User: The target is a DUF1652 domain-containing protein from Pseudomonas.

Target sequence: MFLSALELRNIIESSFLPKRCQCSLTPDLLMSVKVFADGQTDQVDLLATGIDAKSLTSSREINNLIAGLRTDMQQRAEMQPLHPDRQAL

Starting nanobody, numbered sequentially: QVQLVESGGGLVQAGGSLRLSCVVSGSLFELNAIGWYRQAPGKQRELVAAINLFGDTYYVDSVKGRFTISKDNAKKTVYLQMNSLKPEDTADYFCNLLQVSEGLNLVWGQGTQVTVSS

Folding the sequences together gives this model.
């Protein structure tokens, strides 16, 4: 592989600026990505687990993963406002 | 296998502006976040601004509203527009990959000197 686990984690963790992000890998190359809410809080905006990092062998695959995670995070924020009735506005 | 070359530094009066350029060669430019760092004499190098693959940005508080980071993917170049410069901004400026994961080993270029006179 042309990327080390550390290089991959750095790319993932830097892809959600300015939000804090933690990316972890198990020895089996299962990846978890946790993106925290803005501000000084432990509230989580995205938690994705069970990602098969063995398949991330090209720039295209890595880009597609990150773009998908960002889309999922944005869609969850739009569908889960402070109160459900406000979604109808 | 990433090489980064800084340019655009110089001497400027307080309140003035400079634009730094970082030309990136090698693979994975589009995936990696790029950071501008600075180092004043006798101090540790510090992150000043960063931009990621989607164009999201980060700035240290002391430069917010004065500095703007941007990039041109076609030219593989990252810019730092520095406005309203202060003597405290005097430093060597370096670009590199943004290091957020502990243990990532970065190789630094020569940098570009910015000197802000009062």
């Amino acid at each position: 592989m042309f990327l080390s686990a550390l290089e991959l984690r750095n790319i993932i963790e830097s892809s959600f600026l300015p939000k804090r992000c933690q990316c972890s890998l198990t020895p089996d190359l299962l990846m978890s990505v946790k993106v925290f809410a803005d501000g000084q809080t432990d509230q989580v905006d995205l938690l994705a687990t069970g990602i098969d990092a063995k398949s991330l062998t090209s720039s295209r695959e890595i880009n597609n993963l990150i773009a998908g995670l960002r889309t999922d995070m944005q869609q969850r924020a739009e569908m889960q406002p402070l109160h459900p009735d406000r979604q109808a506005l | 296998q990433v090489q980064l070359v800084e340019s655009g530094g110089g001497l400027v009066q307080a309140g003035g502006s400079l634009r730094l350029s970082c030309v990136v060669s090698g693979s994975l430019f589009e995936l990696n976040a790029i950071g501008w760092y600075r180092q004043a004499p006798g101090k540790q190098r510090e992150l000043v601004a960063a931009i990621n693959l989607f164009g999201d940005t980060y700035y240290v508080d002391s430069v917010k509203g004065r500095f703007t980071i941007s990039k041109d993917n076609a030219k593989k170049t990252v810019y730092l527009q520095m406005n309203s410069l202060k003597p405290e901004d005097t430093a060597d400026y370096f670009c590199n990959l943004l290091q957020v994961s502990e243990g990532l080993n970065l190789v630094w270029g020569q940098g570009t000197q910015v000197t802000v006179s009062s």

All structures and binding effects discussed here are predicted by computer, not measured in a laboratory.

What happens with F to M at position 54 of the nanobody?

Expert: The mutant is about as likely to bind as the starting design, by the model. In CDR2, F54 rests against the target's helical residues I66, A67 and R70. Methionine keeps I66 and R70 but lets go of A67, while the binder's L53 picks up I66 and its L28 loses L3. A flexible hydrophobic chain apparently can stand in for the ring. The starting design remains the reference, the best so far.

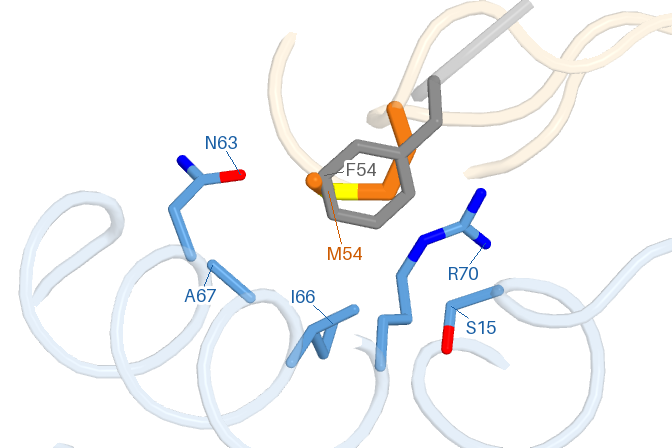
F to M at position 54 near target I66, A67 and R70, with the old side chain gray, the new one orange and target residues blue. The close-ups each come from a single predicted structure, whose polar contacts are dashed; the text counts only contacts that most of the models share.

User: And D to N at position 56?

Expert: This is predicted to diminish binding sharply. D56, also in CDR2, lies against the target's L17 and forms a salt bridge with its R70. The mutant cannot be placed reliably on the target, so its contacts are unknown. Asparagine has nearly the same shape but no charge, which suggests that the charge matters. D56 stays.

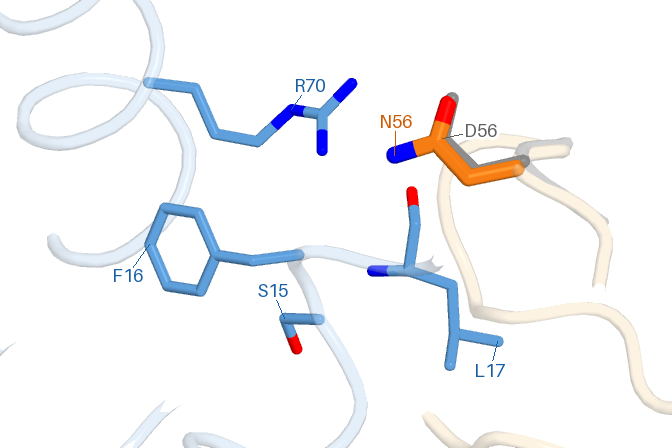
D to N at position 56, overlaid on the reference pose, near target L17 and R70.

User: What about V to N at position 100?

Expert: By the model, this mutant is more likely to bind. V100, in CDR3, touches the target's N10, E13 and S14, with its backbone hydrogen-bonded to N10. Asparagine retains that bond and the E13 contact, and adds a hydrogen bond to S14. An amide probably suits this polar face of the helix better than valine does, even though the binder's N52 loses its bond to the S15 backbone and S101 loosens its hold on N10. This mutant becomes the reference.

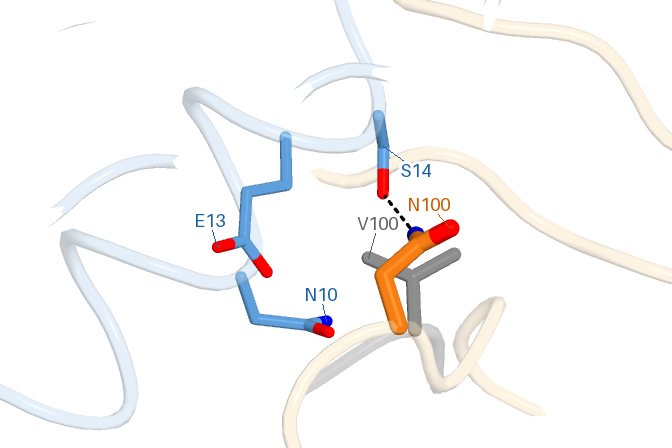
V to N at position 100, beside target N10, E13 and S14.

User: How does N to R at position 32 fare?

Expert: Predicted binding is essentially unchanged. N32, in CDR1, touches the target's I11, and arginine trades that contact for a salt bridge with E7. The binder's N52 and S101 recover the contacts they just lost, but the N100 backbone no longer bonds to the target's N10. The gains and losses may simply cancel, and the reference keeps N32.

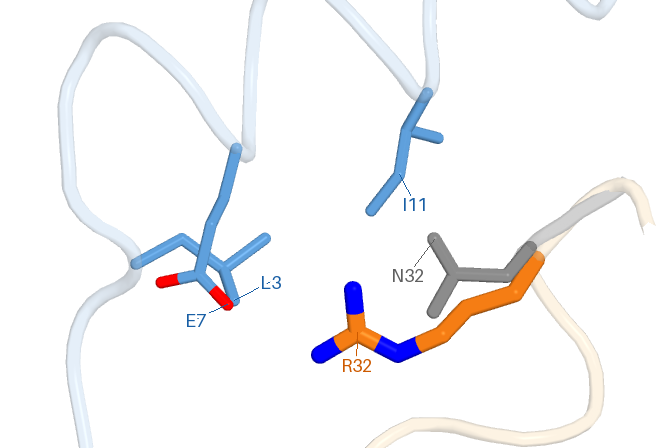
N to R at position 32, with target L3, E7 and I11.

User: What does L to I at position 28 do?

Expert: It neither boosts nor diminishes predicted binding. L28, in CDR1, meets L3 near the target's N terminus, and isoleucine touches both F2 and L3. The two side chains are equally large and similarly hydrophobic, which may be why the extra contact makes little difference. L28 is retained.

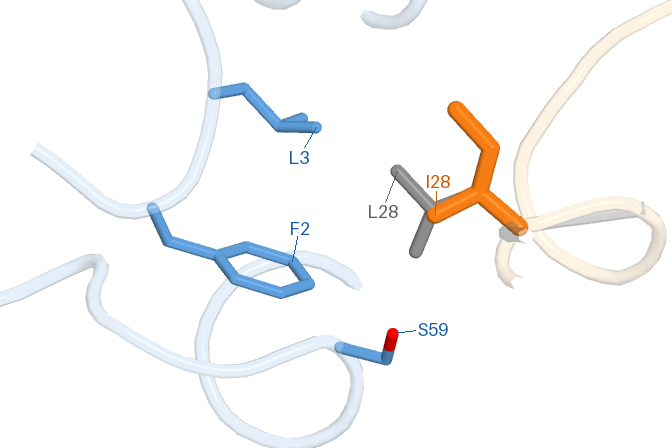
L to I at position 28, near target F2, L3 and S59.

User: And Q to K at position 99?

Expert: The model finds this mutant about as likely to bind as the reference. Glutamine at this CDR3 position only grazes the target's N10, and lysine does the same. The new positive charge finds no partner, so the mutation is not carried forward.

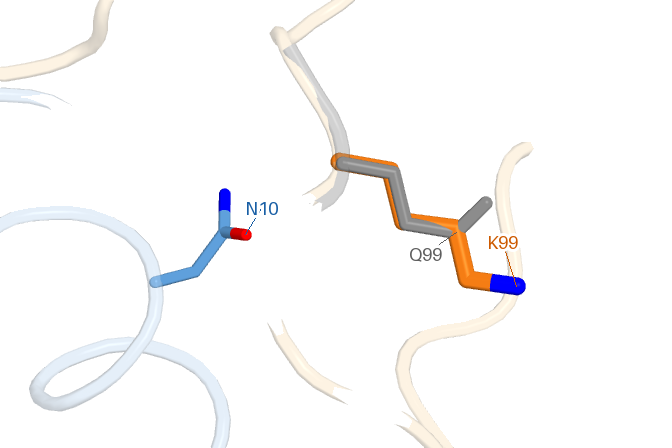
Q to K at position 99, beside target N10.

User: What about F to S at position 54?

Expert: The mutant is far less likely to bind, by the model. F54 covers the target's I66, A67 and R70, and with serine there, no dependable bound arrangement emerges. Since methionine is tolerated, the likely problem is the loss of hydrophobic bulk, which a small polar side chain cannot supply. The reference keeps F54.

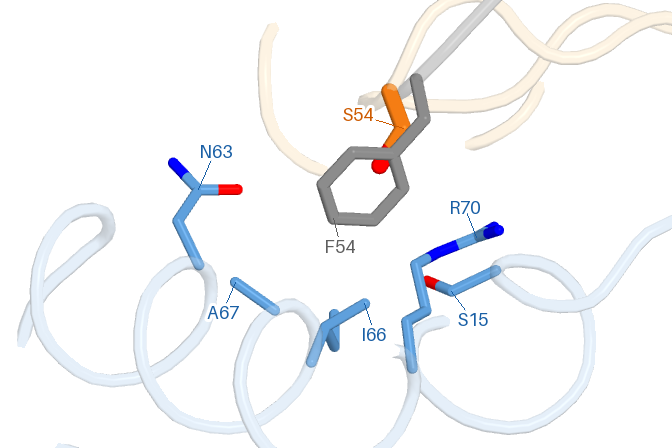
F to S at position 54, near target I66, A67 and R70.

User: What comes of L to G at position 53?

Expert: The mutation is predicted to boost binding. L53, in CDR2, leans on the target's S15, whereas glycine makes no lasting contact. The gains appear elsewhere: the binder's F54 takes over S15, L31 touches N63, and S101 regains its hydrogen bond to the N10 backbone. Removing the side chain may give the loop room or flexibility to settle against the target. The reference now carries G53 and N100.

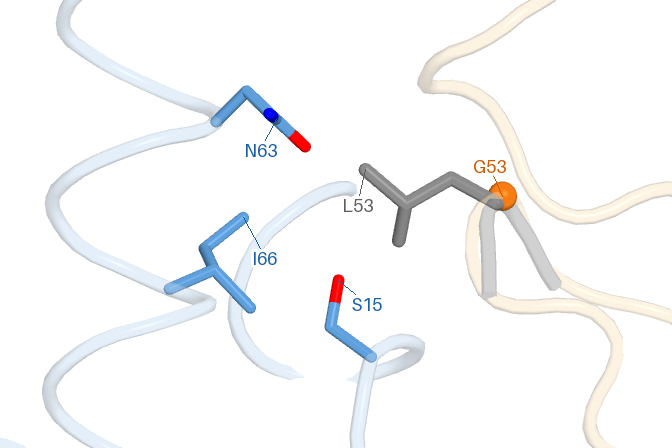
L to G at position 53, with target S15, N63 and I66.

User: And L to T at position 104?

Expert: This one is less likely to bind, according to the model. L104, in CDR3, lies against the target's L6 and N10, which the shorter, more polar threonine only brushes. The binder's S101 also loses its N10 contact and its bond to that residue's backbone, and F54 loses S15. Leucine's reach probably helps steady the loop on the helix, and it stays.

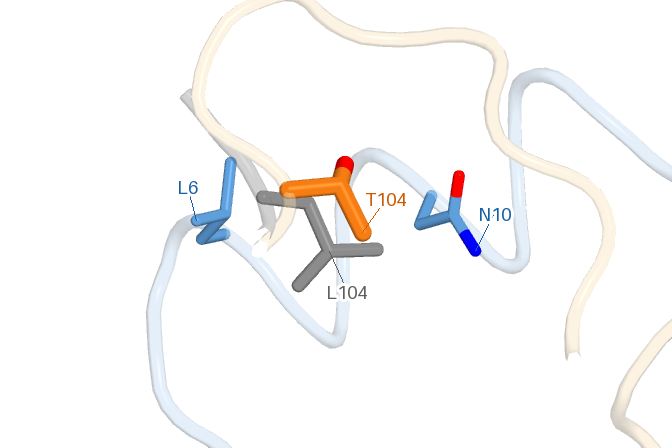
L to T at position 104, beside target L6 and N10.

User: How about F to Y at position 54?

Expert: Tyrosine is predicted to diminish binding. F54 contacts the target's S15, I66, A67 and R70. Y54 keeps I66 and R70 and forms a hydrogen bond to N63, but gives up S15 and A67, while the binder's S101 loses its hydrogen bonds to N10. Accommodating the hydroxyl may shift the binder at a greater cost than the new bond repays. F54 is kept.

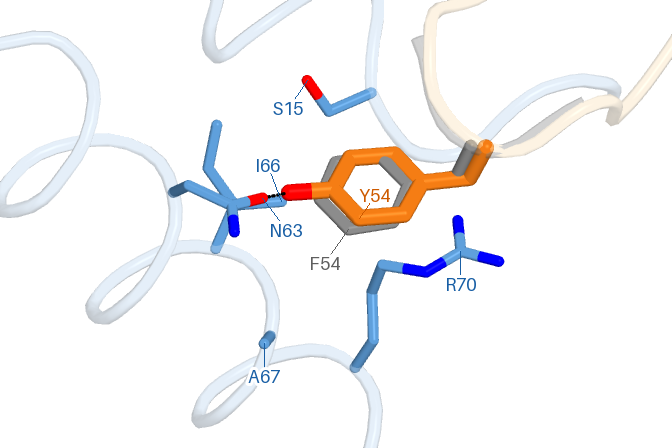
F to Y at position 54, among target S15, N63, I66, A67 and R70.

User: What does N to R at position 32 do in the current reference?

Expert: Here the model makes the mutant more likely to bind. Arginine again forms a salt bridge with the target's E7, but now also preserves the I11 contact that asparagine makes. In CDR3, N100 bonds to the target's N10 through its side chain instead of its backbone, and the S101 backbone loses bonds to N10 and E13. G53 is the only sequence difference from the earlier attempt, so it may allow arginine to serve both E7 and I11. R32 joins the reference.

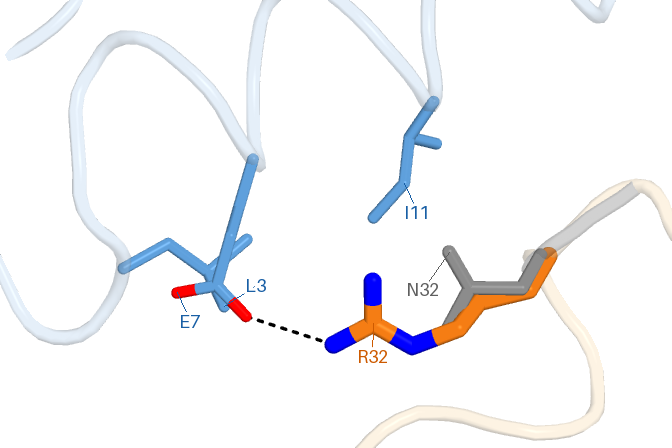
N to R at position 32, near target E7 and I11.

User: And L to I at position 28 in this background?

Expert: The predicted chance of binding hardly moves. L28 now touches the target's F2, L3 and S59, while isoleucine keeps L3 and exchanges the others for I11. This largely hydrophobic patch seems to accept either shape, and the reference is unchanged.

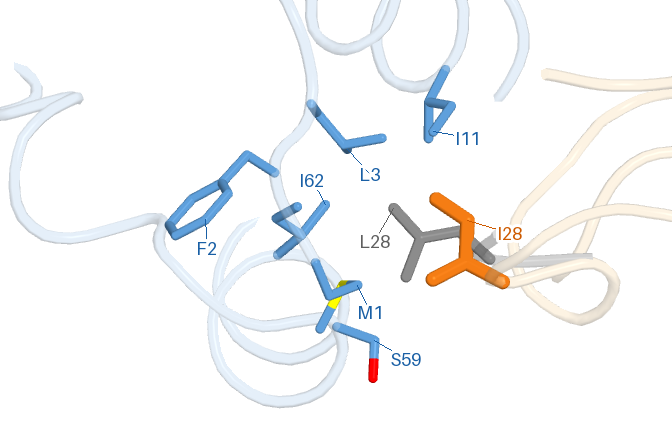
L to I at position 28, with target F2, L3, I11 and S59.

User: What happens with D to S at position 56?

Expert: Binding is predicted to diminish. Aspartate pairs with the target's R70 and touches L17, but serine scarcely reaches either. The binder's Y58 gains contact with L17 as N52 loses it. Serine and asparagine both remove the negative charge and both fare worse, which points to the salt bridge, though the contacts do not explain why serine does less harm. D56 remains.

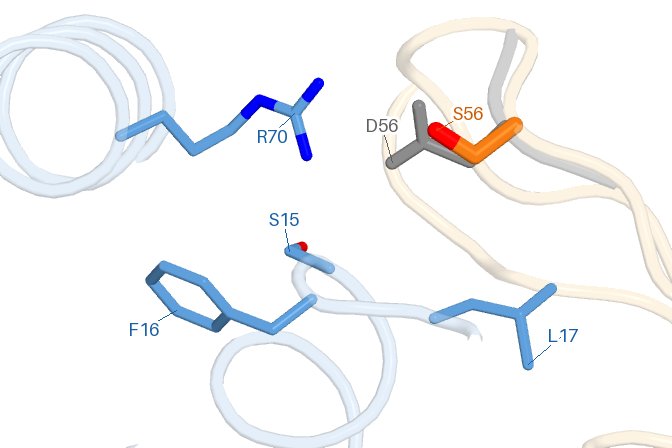
D to S at position 56, near target L17 and R70.

User: What about N to W at position 52?

Expert: By the model, the mutant is much less likely to bind. N52, in CDR2, hydrogen-bonds to the backbone of the target's S14 and nestles against S15 and L17. Tryptophan keeps all of this and reaches L89, while the binder's E30 gains S59 and L31 gains I11. However, D56 loses the target's L17, and both L98 and N100 lose hydrogen bonds to its N10. The large ring may push neighbouring loops out of position, so added contacts need not mean a better fit. N52 stays.

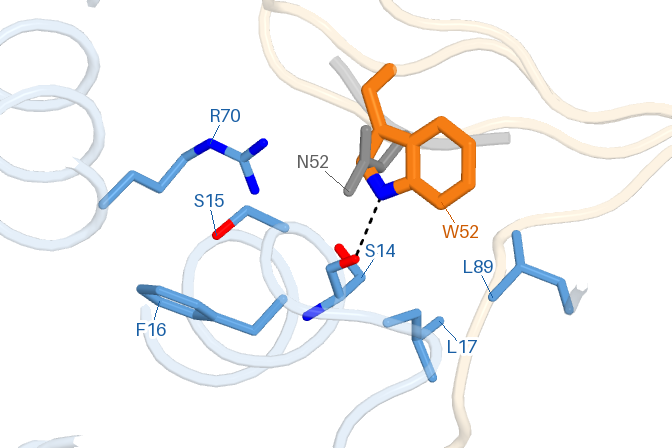
N to W at position 52, with target S14, S15, L17 and L89.

User: And R to Y at position 32?

Expert: The mutation is predicted to diminish binding. R32 engages the target's E7 and I11, whereas tyrosine holds on to neither. The binder's L31 picks up I11 and the CDR3 backbone regains bonds to N10, but L28 loses S59, F54 loses S15 and the N100 side chain loses its N10 bond. A neutral ring seems a poor substitute for a long, positive side chain here, and R32 is retained.

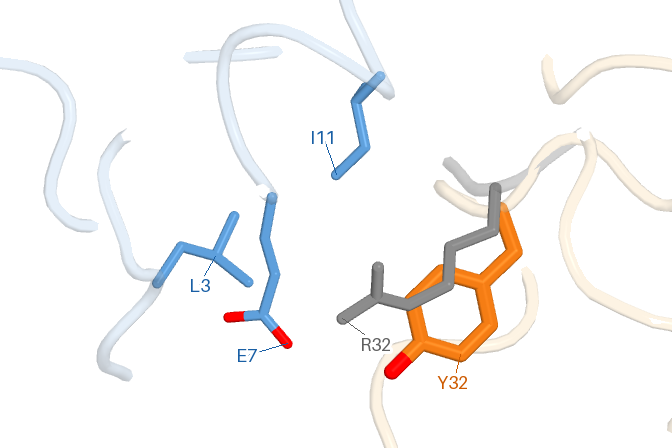
R to Y at position 32, near target E7 and I11.

User: How does Y to Q at position 58 fare?

Expert: It leaves the mutant about as likely to bind, by the model. Y58, in CDR2, has no consistent contact with the target, and glutamine merely skims its L17 and P18. Farther away, the binder's E102 gains a salt bridge with R9, while N100 and S101 lose hydrogen bonds to N10 and N100 loses E13. These shifts may offset each other. The reference keeps Y58.

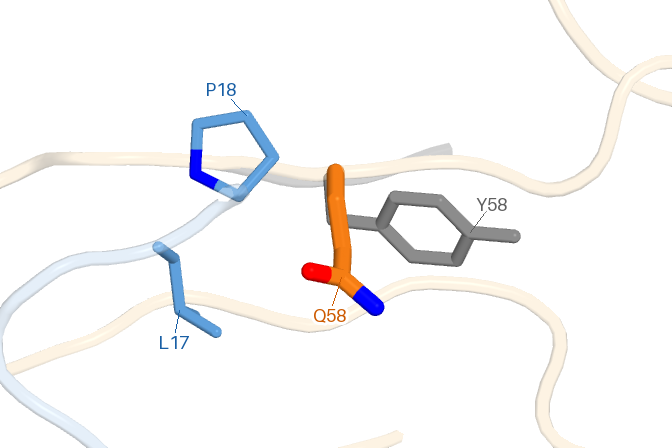
Y to Q at position 58, beside target L17 and P18.

User: What about N to H at position 52?

Expert: Histidine is predicted to diminish binding greatly. Asparagine bonds to the backbone of the target's S14, while histidine bonds to that of S15 and loses L17. The binder's A33 gains S14, but F54 loses S15. As with tryptophan, D56 loses L17 and N100 loses its bond to N10, suggesting that a ring here disturbs the surrounding interface. N52 is kept.

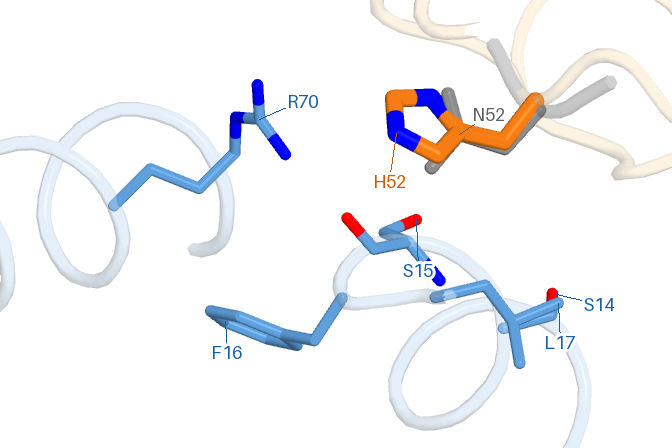
N to H at position 52, with target S14, S15 and L17.

User: Which design is best overall, and what does this target want from a binder?

Expert: The best design combines N to R at position 32, L to G at position 53 and V to N at position 100. By the model, it is far more likely to bind than the starting nanobody, and its interface is predicted with confidence.

Final sequence: QVQLVESGGGLVQAGGSLRLSCVVSGSLFELRAIGWYRQAPGKQRELVAAINGFGDTYYVDSVKGRFTISKDNAKKTVYLQMNSLKPEDTADYFCNLLQNSEGLNLVWGQGTQVTVSS

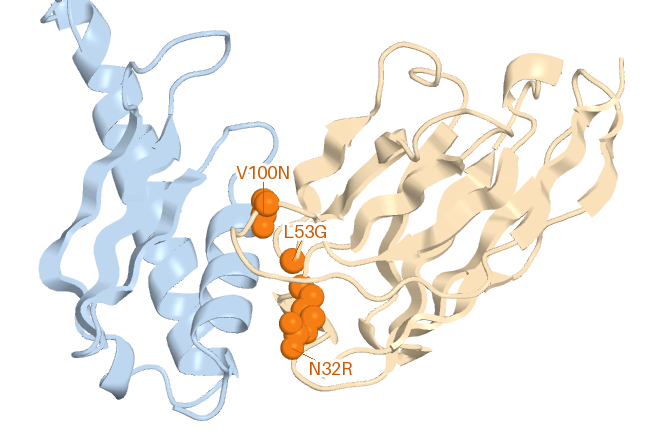
The final complex, with the target pale blue, the binder pale orange and side chains that differ from the start as orange spheres.

The predictions favor charged partners for the target's E7 and R70, supplied by the binder's R32 and D56. Along the target's N10, E13 and S14, they favor hydrogen bonding from N100, supported by S101 and the L98 backbone, with L104 resting alongside.

Hydrophobic side chains suit binder position 54, where phenylalanine or methionine covers the target's I66 and R70, and position 28, where leucine or isoleucine meets its L3. The binder's L31 also lies against the target's S59, I62 and N63, though it is never varied. Near the target's S14, S15 and L17, the predictions favor a compact asparagine at binder position 52 and glycine at 53. Positions 58 and 99 are peripheral and tolerate the mutations tried.

In the binder, the predictions argue against rings at 52, serine or tyrosine at 54, loss of the negative charge at 56, tyrosine at 32 and the shorter threonine at 104.